The target is an amphibian centromere protein M, or possibly one domain of it, and the binder is a nanobody. The site combines a largely hydrophobic stretch of strands with helix residues and neighbouring loops.

Target sequence: MSVLKPFDKMPVLNMATVLFVGTDESCMEQLAEAMMKESKTFDVKIHLAKSLPLPAEKDHLRPRIDLIVFLINLQSQLSFTTVVSSLSHVDASFFLGKVCFLATGGGQMKHTIVEMPTVKKLADSYLSILLFSELNLHDVI

Starting nanobody: EVQLVESGGGVVQPGGSLRLSCVASRISYNLDFVAWYRQTPGNQRDWLATIIPGDLTAYADSVKGRFTVSRDNAKNTVYLQMNSLRPEDTALYYCRDLLSDYWGQGTLVTVSS

The predicted pose of the binder on its target:
Amino acid sequence: MSVLKPFDKMPVLNMATVLFVGTDESCMEQLAEAMMKESKTFDVKIHLAKSLPLPAEKDHLRPRIDLIVFLINLQSQLSFTTVVSSLSHVDASFFLGKVCFLATGGGQMKHTIVEMPTVKKLADSYLSILLFSELNLHDVI
Amino acid sequence: EVQLVESGGGVVQPGGSLRLSCVASRISYNLDFVAWYRQTPGNQRDWLATIIPGDLTAYADSVKGRFTVSRDNAKNTVYLQMNSLRPEDTALYYCRDLLSDYWGQGTLVTVSS
């Protein structure tokens, strides 16, 4: 099985690539759109994946991955378990500051299917920061 | 080559405030994924705060409620607003671009009476 490593390919001039990993495609697309900027010579490219490992052909063709954002929808156990499974395909060196966890779907609701302390413990165990977003939950409904 | 430049450090009394700035040496370089760290002599750099697109932020417990990270996209600048400063906040403060893993040279903050 392939393991995603940082700095495993030559950098592309004036480009950095962020890999979003998560089952919530709509949420990932919304975040990627928020990152769009005009009139810049340095570019941020967003690659989306539902899980790791990447298919072998895509893994061969992709640019270097400079940052991984794992998205966990607190209303989806599948989202959580898919991220947990995907983490075993990431080289330990990524967890030296090149991984972020982003929890979505919590909003102001009292109950979530995935508990925030559980996600916090996961992020801490991988020495990675945990961010929280109130991005839209359209896909839940 | 891109260099990160921190500024805004200085000497302040306990309870005071400072705002640090982080800019890239090239105006076209995006500062979308930025973290702040600080370092005291003989110690490792401590993470303080991170900001990513959508103005999503996270803070270390030691600074939560006192420090605020923000971004002005028009100026391509990331700020660290530090309030209620304490002597233990005395350190060299760094910004870090998470995409390139570049660091600035640091700006010194001294909190003393």

Residues are numbered sequentially along each chain, without an antibody numbering scheme. Every structure and outcome here is computed, and none has been checked by experiment. Each design is compared with the parent sequence, the best one up to that point. Edits are always in the nanobody.

Q: What does Tyr29Ser do in CDR1, where the tyrosine rests against the target's Phe42?

A: The edit is predicted to be tolerated, ranking about level, and the parent sequence stays. Ser29 has no steady contact, and Asn30 leaves the target's Lys40, but Asp32 and the Gly54 backbone gain hydrogen bonds to the target's Ser39 and Glu38. These may offset the lost packing.

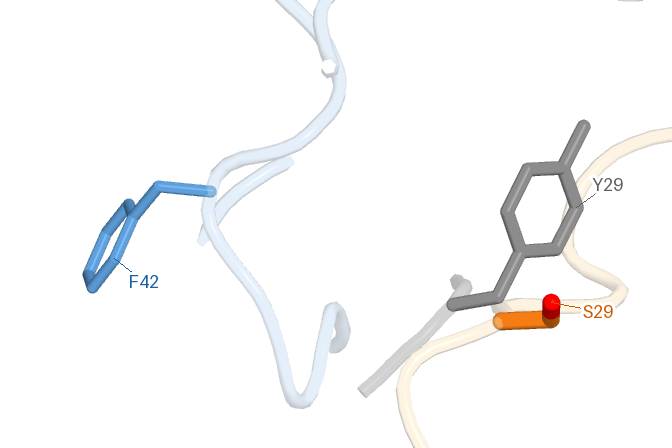
Tyr29Ser beside the target's Phe42, with the old side chain gray, the new one orange and target residues blue. Here and below, any dashes link polar atoms that lie close in one sampled model; only those that persist from model to model count as bonds in the text.

Q: How about Tyr29Val, Thr50Val and Leu98Gly together? Tyr29 meets the target's Phe42, Thr50 in CDR2 touches its Ile129, and the backbone of Leu98 in CDR3 hydrogen-bonds to its Lys98.

A: This design ranks worse and is dropped. It has no reliable pose to inspect. Glycine might loosen CDR3, but no single edit can be blamed.

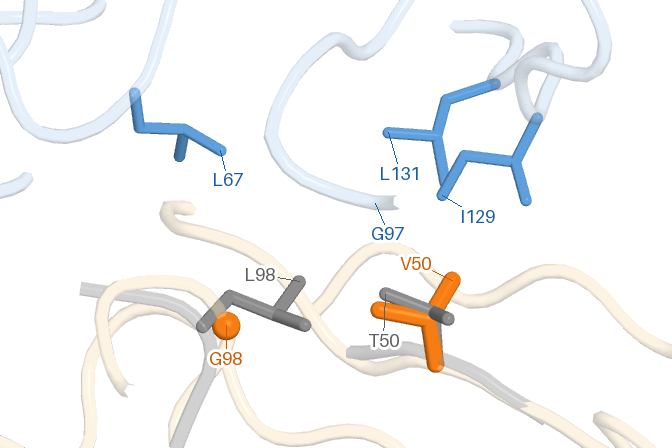
Leu98Gly and Thr50Val overlaid on the parent pose, near the target's Leu67, Gly97, Ile129 and Leu131.

Q: What follows from Asp32Trp, Phe33Leu and Asp101Trp? In CDR1, Asp32 grazes the target's Val44 and Phe33 sits against its Val18, Met35 and Leu67. In CDR3, Asp101 only brushes its Lys98.

A: The set is predicted to be damaging and is not kept. The binding position becomes uncertain. The tryptophans may be too bulky, or leucine may fill the hydrophobic patch less well than a ring.

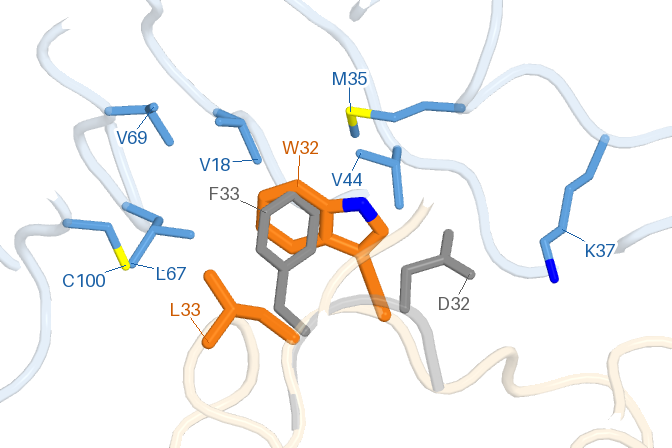
Asp32Trp and Phe33Leu overlaid on the parent pose, with the target's Val18, Met35, Val44 and Leu67.

Q: And Asn30Ser, Gly54Lys and Leu98Ile? Asn30 lies against the target's Lys40 and hydrogen-bonds to its Phe42 backbone. Gly54 in CDR2 has no lasting contact, while Leu98 bonds through its backbone to the target's Lys98.

A: Computed binding goes down, so the parent sequence stands. No trustworthy pose emerges, and the effects of the three edits cannot be separated.

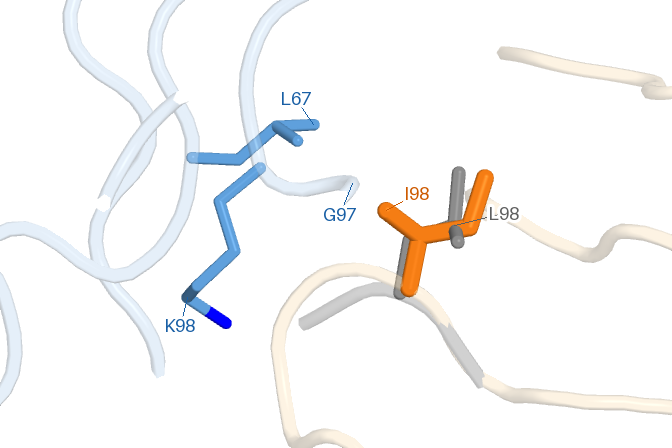
Leu98Ile overlaid on the parent pose, beside the target's Leu67, Gly97 and Lys98.

Q: What happens with Arg26Gly, Ser28Gly and Leu56Ala? In CDR1, Arg26 hydrogen-bonds to the target's Asn14 and Ser28 touches its Thr41. Leu56 in CDR2 contacts its Leu102 and Ser133.

A: The design is predicted to bind more weakly and is set aside. Its placement is unresolved. All three edits strip away side-chain atoms, and the glycines may also make CDR1 floppier.

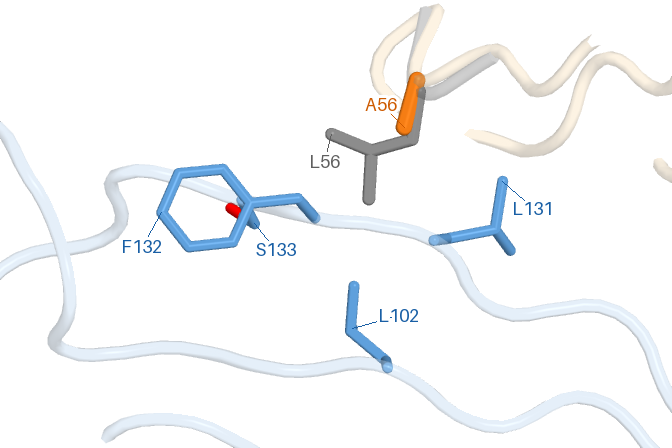
Leu56Ala overlaid on the parent pose, near the target's Leu102, Leu131 and Ser133.

Q: How do Phe33Ile, Thr50Trp and Ala58Pro fare? Phe33 covers the target's Val18, Met35 and Leu67, while Thr50 and Ala58 in CDR2 meet its Ile129 and Leu131, respectively.

A: They rank worse and are discarded. With no dependable pose, the cause is open: a lost ring, crowding by tryptophan and backbone strain from proline are all plausible.

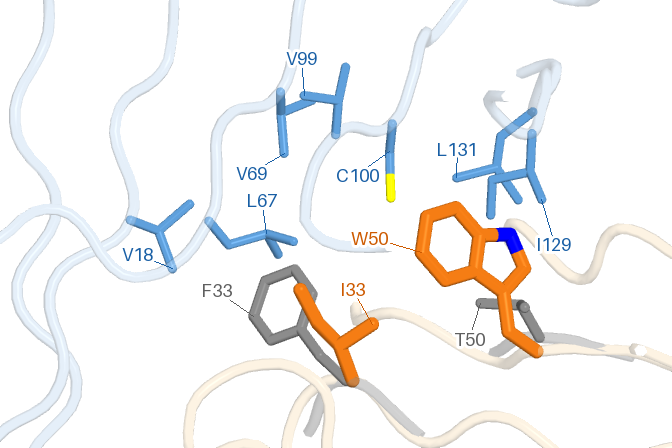
Phe33Ile and Thr50Trp overlaid on the parent pose, with the target's Val18, Leu67, Ile129 and Leu131.

Q: What about Asn30Ser alone, replacing the residue that touches the target's Lys40 and bonds to its Phe42 backbone?

A: The modelled interaction gets weaker, and the parent sequence is unchanged. The nanobody again lacks a convincing pose. In this sequence context, the shorter serine may be unable to replace the asparagine's hydrogen bond.

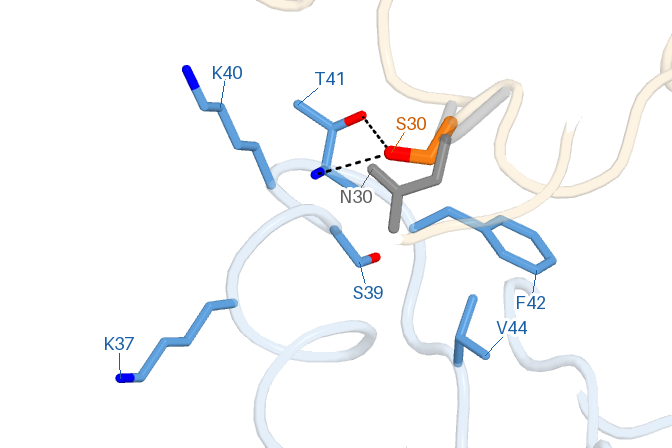
Asn30Ser overlaid on the parent pose, alongside the target's Lys40, Thr41 and Phe42.

Q: What comes of combining Tyr29Ser, Asn30Ser and Gly54Leu? Tyr29 and Asn30 engage the target's loop at Lys40 and Phe42, and Gly54 has no steady partner.

A: This design ranks far better and becomes the parent sequence, with all three edits carried forward. Leu54 nestles against Ala34, Met35 and Glu38 on a target helix. Ser30 now rests on the target's Phe42, Ser29 just skims it, and Leu56 loses the target's Leu102.

Leucine adds hydrophobic surface where glycine offered none, which is a plausible source of the gain. It is never tested alone, though, so the credit belongs to the combination. Notice that Asn30Ser, unfavorable by itself, fits within this set.

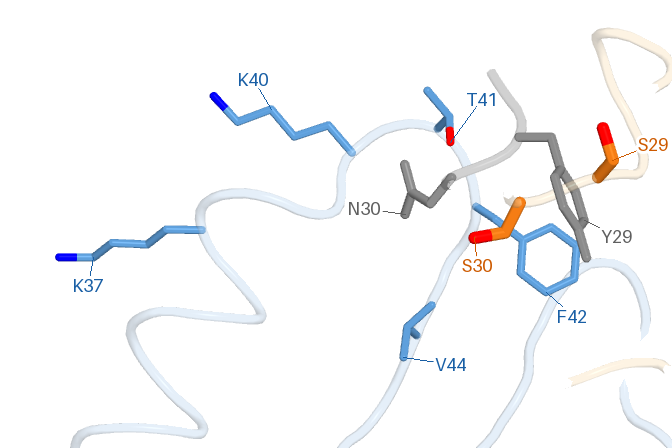
Asn30Ser and Tyr29Ser beside the target's Lys40, Thr41 and Phe42.

Q: What is the effect of Ser29Gln, at a position that only grazes the target's Phe42?

A: Computed binding is essentially unchanged, and Ser29 stays. The glutamine finds no stable partner, suggesting that this position contributes little directly.

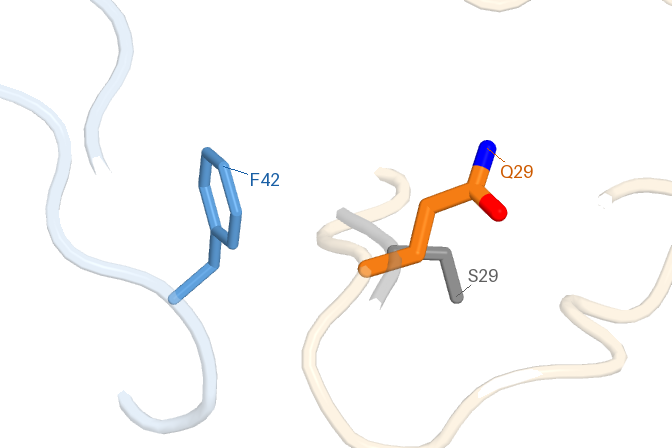
Ser29Gln near the target's Phe42.

Q: How about Ser30Arg, Pro53Ile and Ser100Asp? Ser30 touches the target's Phe42, Pro53 in CDR2 leans on its Met35, and Ser100 in CDR3 brushes its Phe7.

A: The design is predicted to bind much more weakly and is dropped. Arg30 contacts the target's Glu38 and Ser39, hydrogen-bonding to the Glu38 backbone. Ile53 keeps Met35, and Asp100 hardly reaches Phe42. Losing Ser30's packing or proline's rigidity could matter, but the contacts do not clearly explain so large a fall.

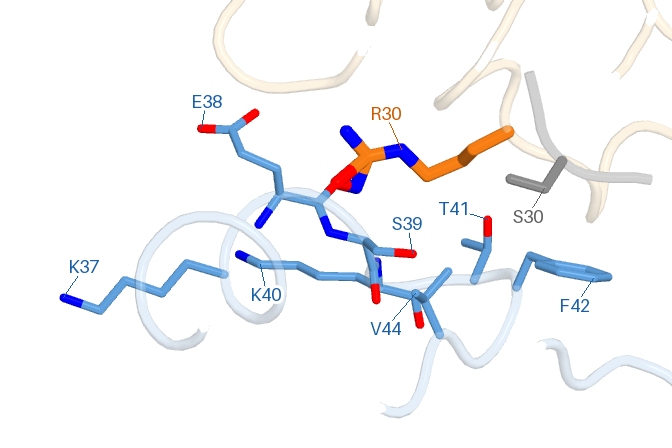
Ser30Arg with the target's Glu38, Ser39 and Phe42.

Q: What does Ser100Asn do, given the serine's faint contact with the target's Phe7?

A: It is predicted to be advantageous and joins the parent sequence. Asn100 settles against the target's Phe42, and neighbouring Asp101 gains packing and a salt bridge with the target's Lys98. The larger, neutral amide may seat CDR3 so that the opposite charges can pair.

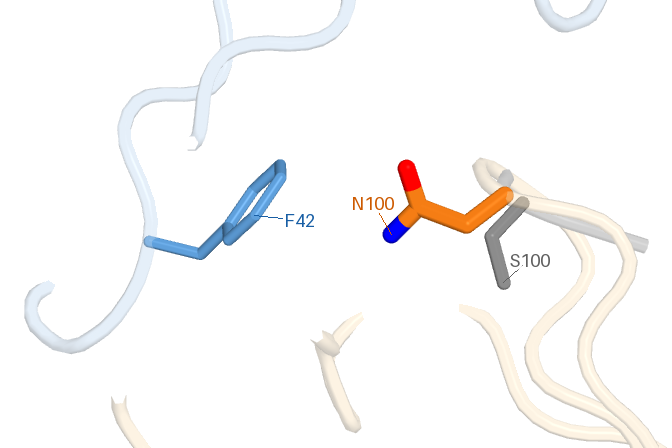
Ser100Asn next to the target's Phe42.

Q: What happens with Ala58Met, where the alanine now lies against the target's Ile129 and Leu131?

A: Computed binding goes down sharply, and alanine is retained. No credible pose remains. Methionine suits hydrophobic neighbours chemically, so the likely problem is space: a methyl group fits here, and a long side chain may not.

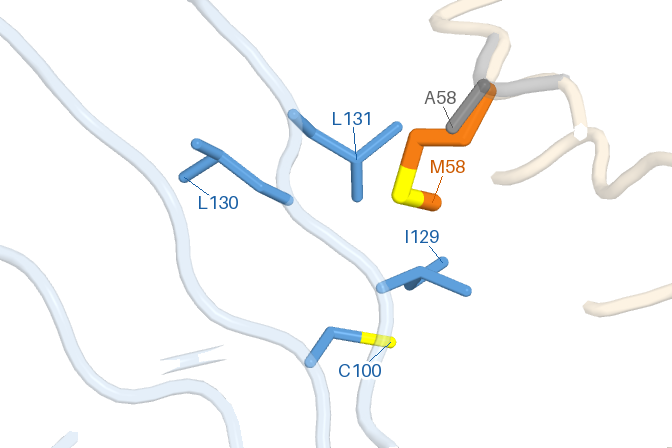
Ala58Met overlaid on the parent pose, by the target's Ile129, Leu130 and Leu131.

Q: And Asp101Leu? The aspartate contacts the target's Phe7 and Lys98 and forms a salt bridge with that lysine.

A: This edit ranks far worse and is not adopted. Leu101 makes only glancing contact with the lysine, and the salt bridge is gone. Elsewhere, Arg96 loses its hydrogen bond to the target's Leu96 backbone, Leu98 leaves the target's Leu67, and Ala58 leaves its Ile129. The charge pair may help hold the wider interface in place.

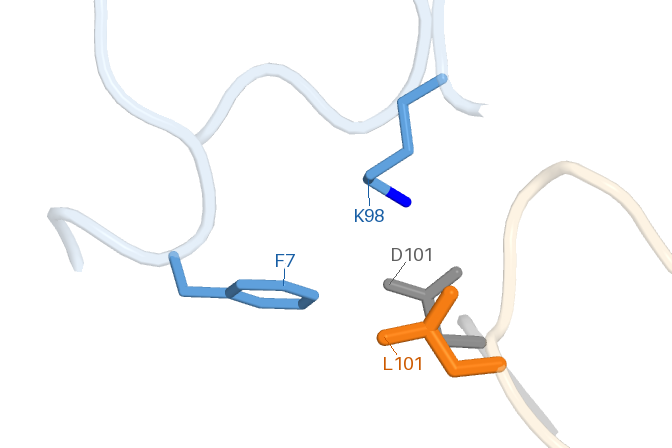
Asp101Leu with the target's Phe7 and Lys98.

Q: How do Ser29Asn, Leu56Met and Leu99Met fare? Ser29 skims the target's Phe42, Leu56 touches its Ser133, and Leu99 in CDR3 sits on its Ala16 and Leu67.

A: The modelled interaction gets much weaker, so the parent sequence holds. Met99 keeps the leucine's partners and adds the target's Thr17 and Val18. Met56 shifts to the target's Leu135, and Asn29 grazes its Thr41. Leu54 gains packing on the target's Glu38, while Asp101 loses packing on its Lys98. Flexible methionines may fit less snugly despite their reach, though no edit is isolated.

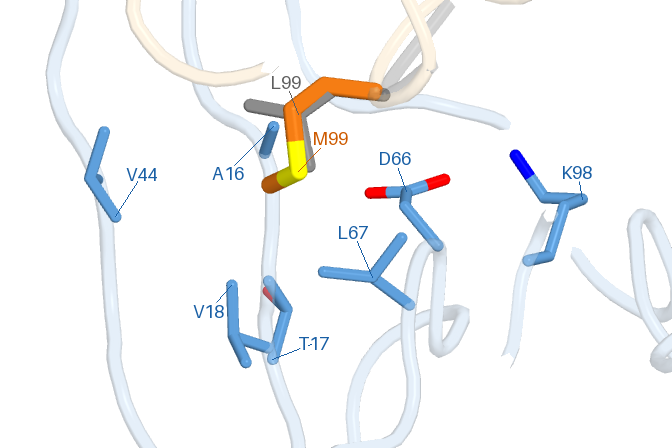
Leu99Met among the target's Ala16, Thr17, Val18 and Leu67.

Q: What about Asp101Ile, again replacing the aspartate that touches the target's Phe7 and pairs with its Lys98?

A: The edit is predicted to be damaging, and Asp101 stays. Ile101 holds on to Phe7 but not the lysine. Leu56 regains the target's Leu102, yet Leu54 loses its contact with Met35, Ala58 with Ile129, and Arg96 with the target's Leu96 backbone. As with leucine, hydrophobic bulk seems a poor substitute for the charge.

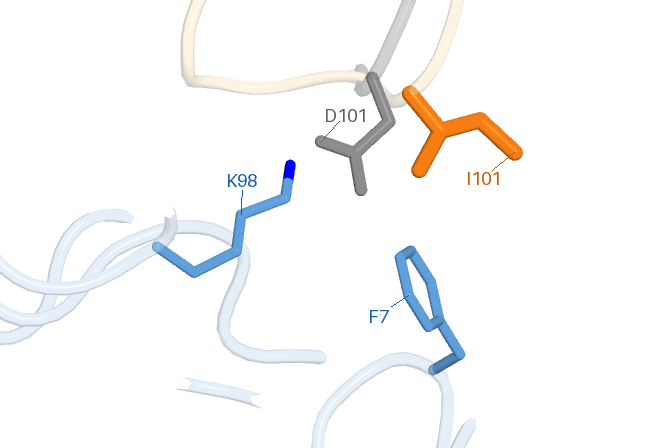
Asp101Ile with the target's Phe7 and Lys98.

Q: What follows from Pro53Ala, Leu54Val and Leu56Phe in CDR2? Pro53 meets the target's Met35, and Leu56 its Ser133. Leu54 lies on the target's Ala34 and Met35, with a backbone hydrogen bond to its Glu38.

A: The design ranks far worse and is dropped. Its pose is too uncertain to read. Smaller side chains may lose their grip on the helix, or phenylalanine may crowd the strand.

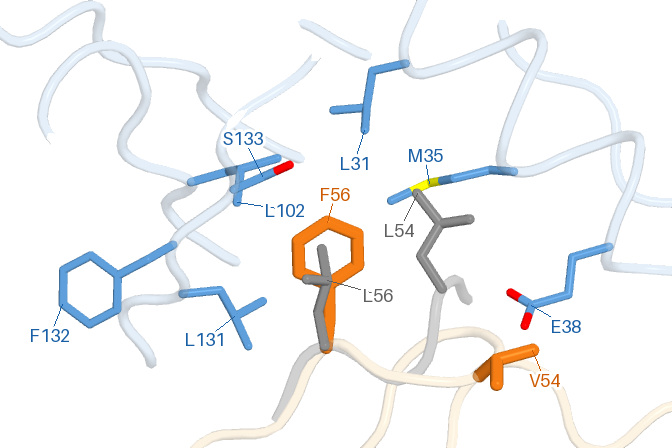
Leu56Phe and Leu54Val overlaid on the parent pose, near the target's Met35, Glu38, Leu102 and Ser133.

The best design overall carries Tyr29Ser, Asn30Ser, Gly54Leu and Ser100Asn. It ranks far better than the start, and its interface is predicted with confidence.

Final nanobody: EVQLVESGGGVVQPGGSLRLSCVASRISSSLDFVAWYRQTPGNQRDWLATIIPLDLTAYADSVKGRFTVSRDNAKNTVYLQMNSLRPEDTALYYCRDLLNDYWGQGTLVTVSS

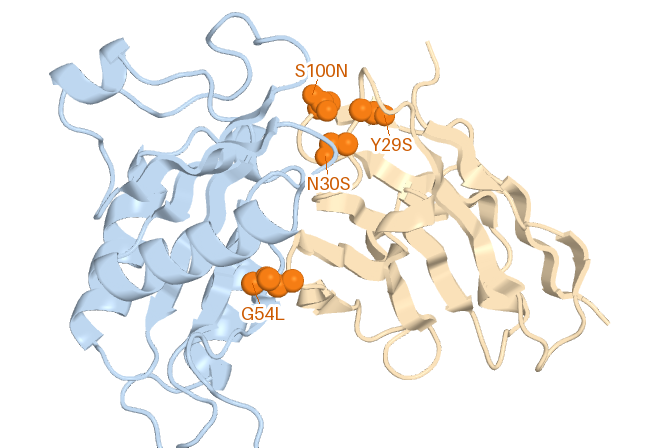
The final complex, with the target pale blue, the nanobody pale orange and side chains that differ from the start as orange spheres.

For this target, the predictions favor a closely fitted hydrophobic interface with a few polar anchors. In the best model, the binder's Phe33, Leu98 and Leu99 cover the target's patch of Ala16, Val18 and Leu67. Framework Trp47, with Thr50, Ile52 and Ala58, covers the target's Ile129 and Leu131, while Pro53 and Leu54 meet the helix around its Met35. Most of these positions are edited only in groups or not at all, so their individual preferences remain uncertain.

The clearest preferences are a small side chain at binder position 58, asparagine at 100 beside the target's Phe42, and aspartate at 101 facing its Lys98. Hydrogen bonds from Asp32 to the target's Ser39 and from Arg96 to its Leu96 backbone add further anchors. Position 29 accepts serine or glutamine, whereas serine at 30 is favored only alongside Ser29 and Leu54. The predictions argue against bulk at 58, against trading the charge at 101 for a hydrophobic side chain, and against assuming that extra contacts make a better design.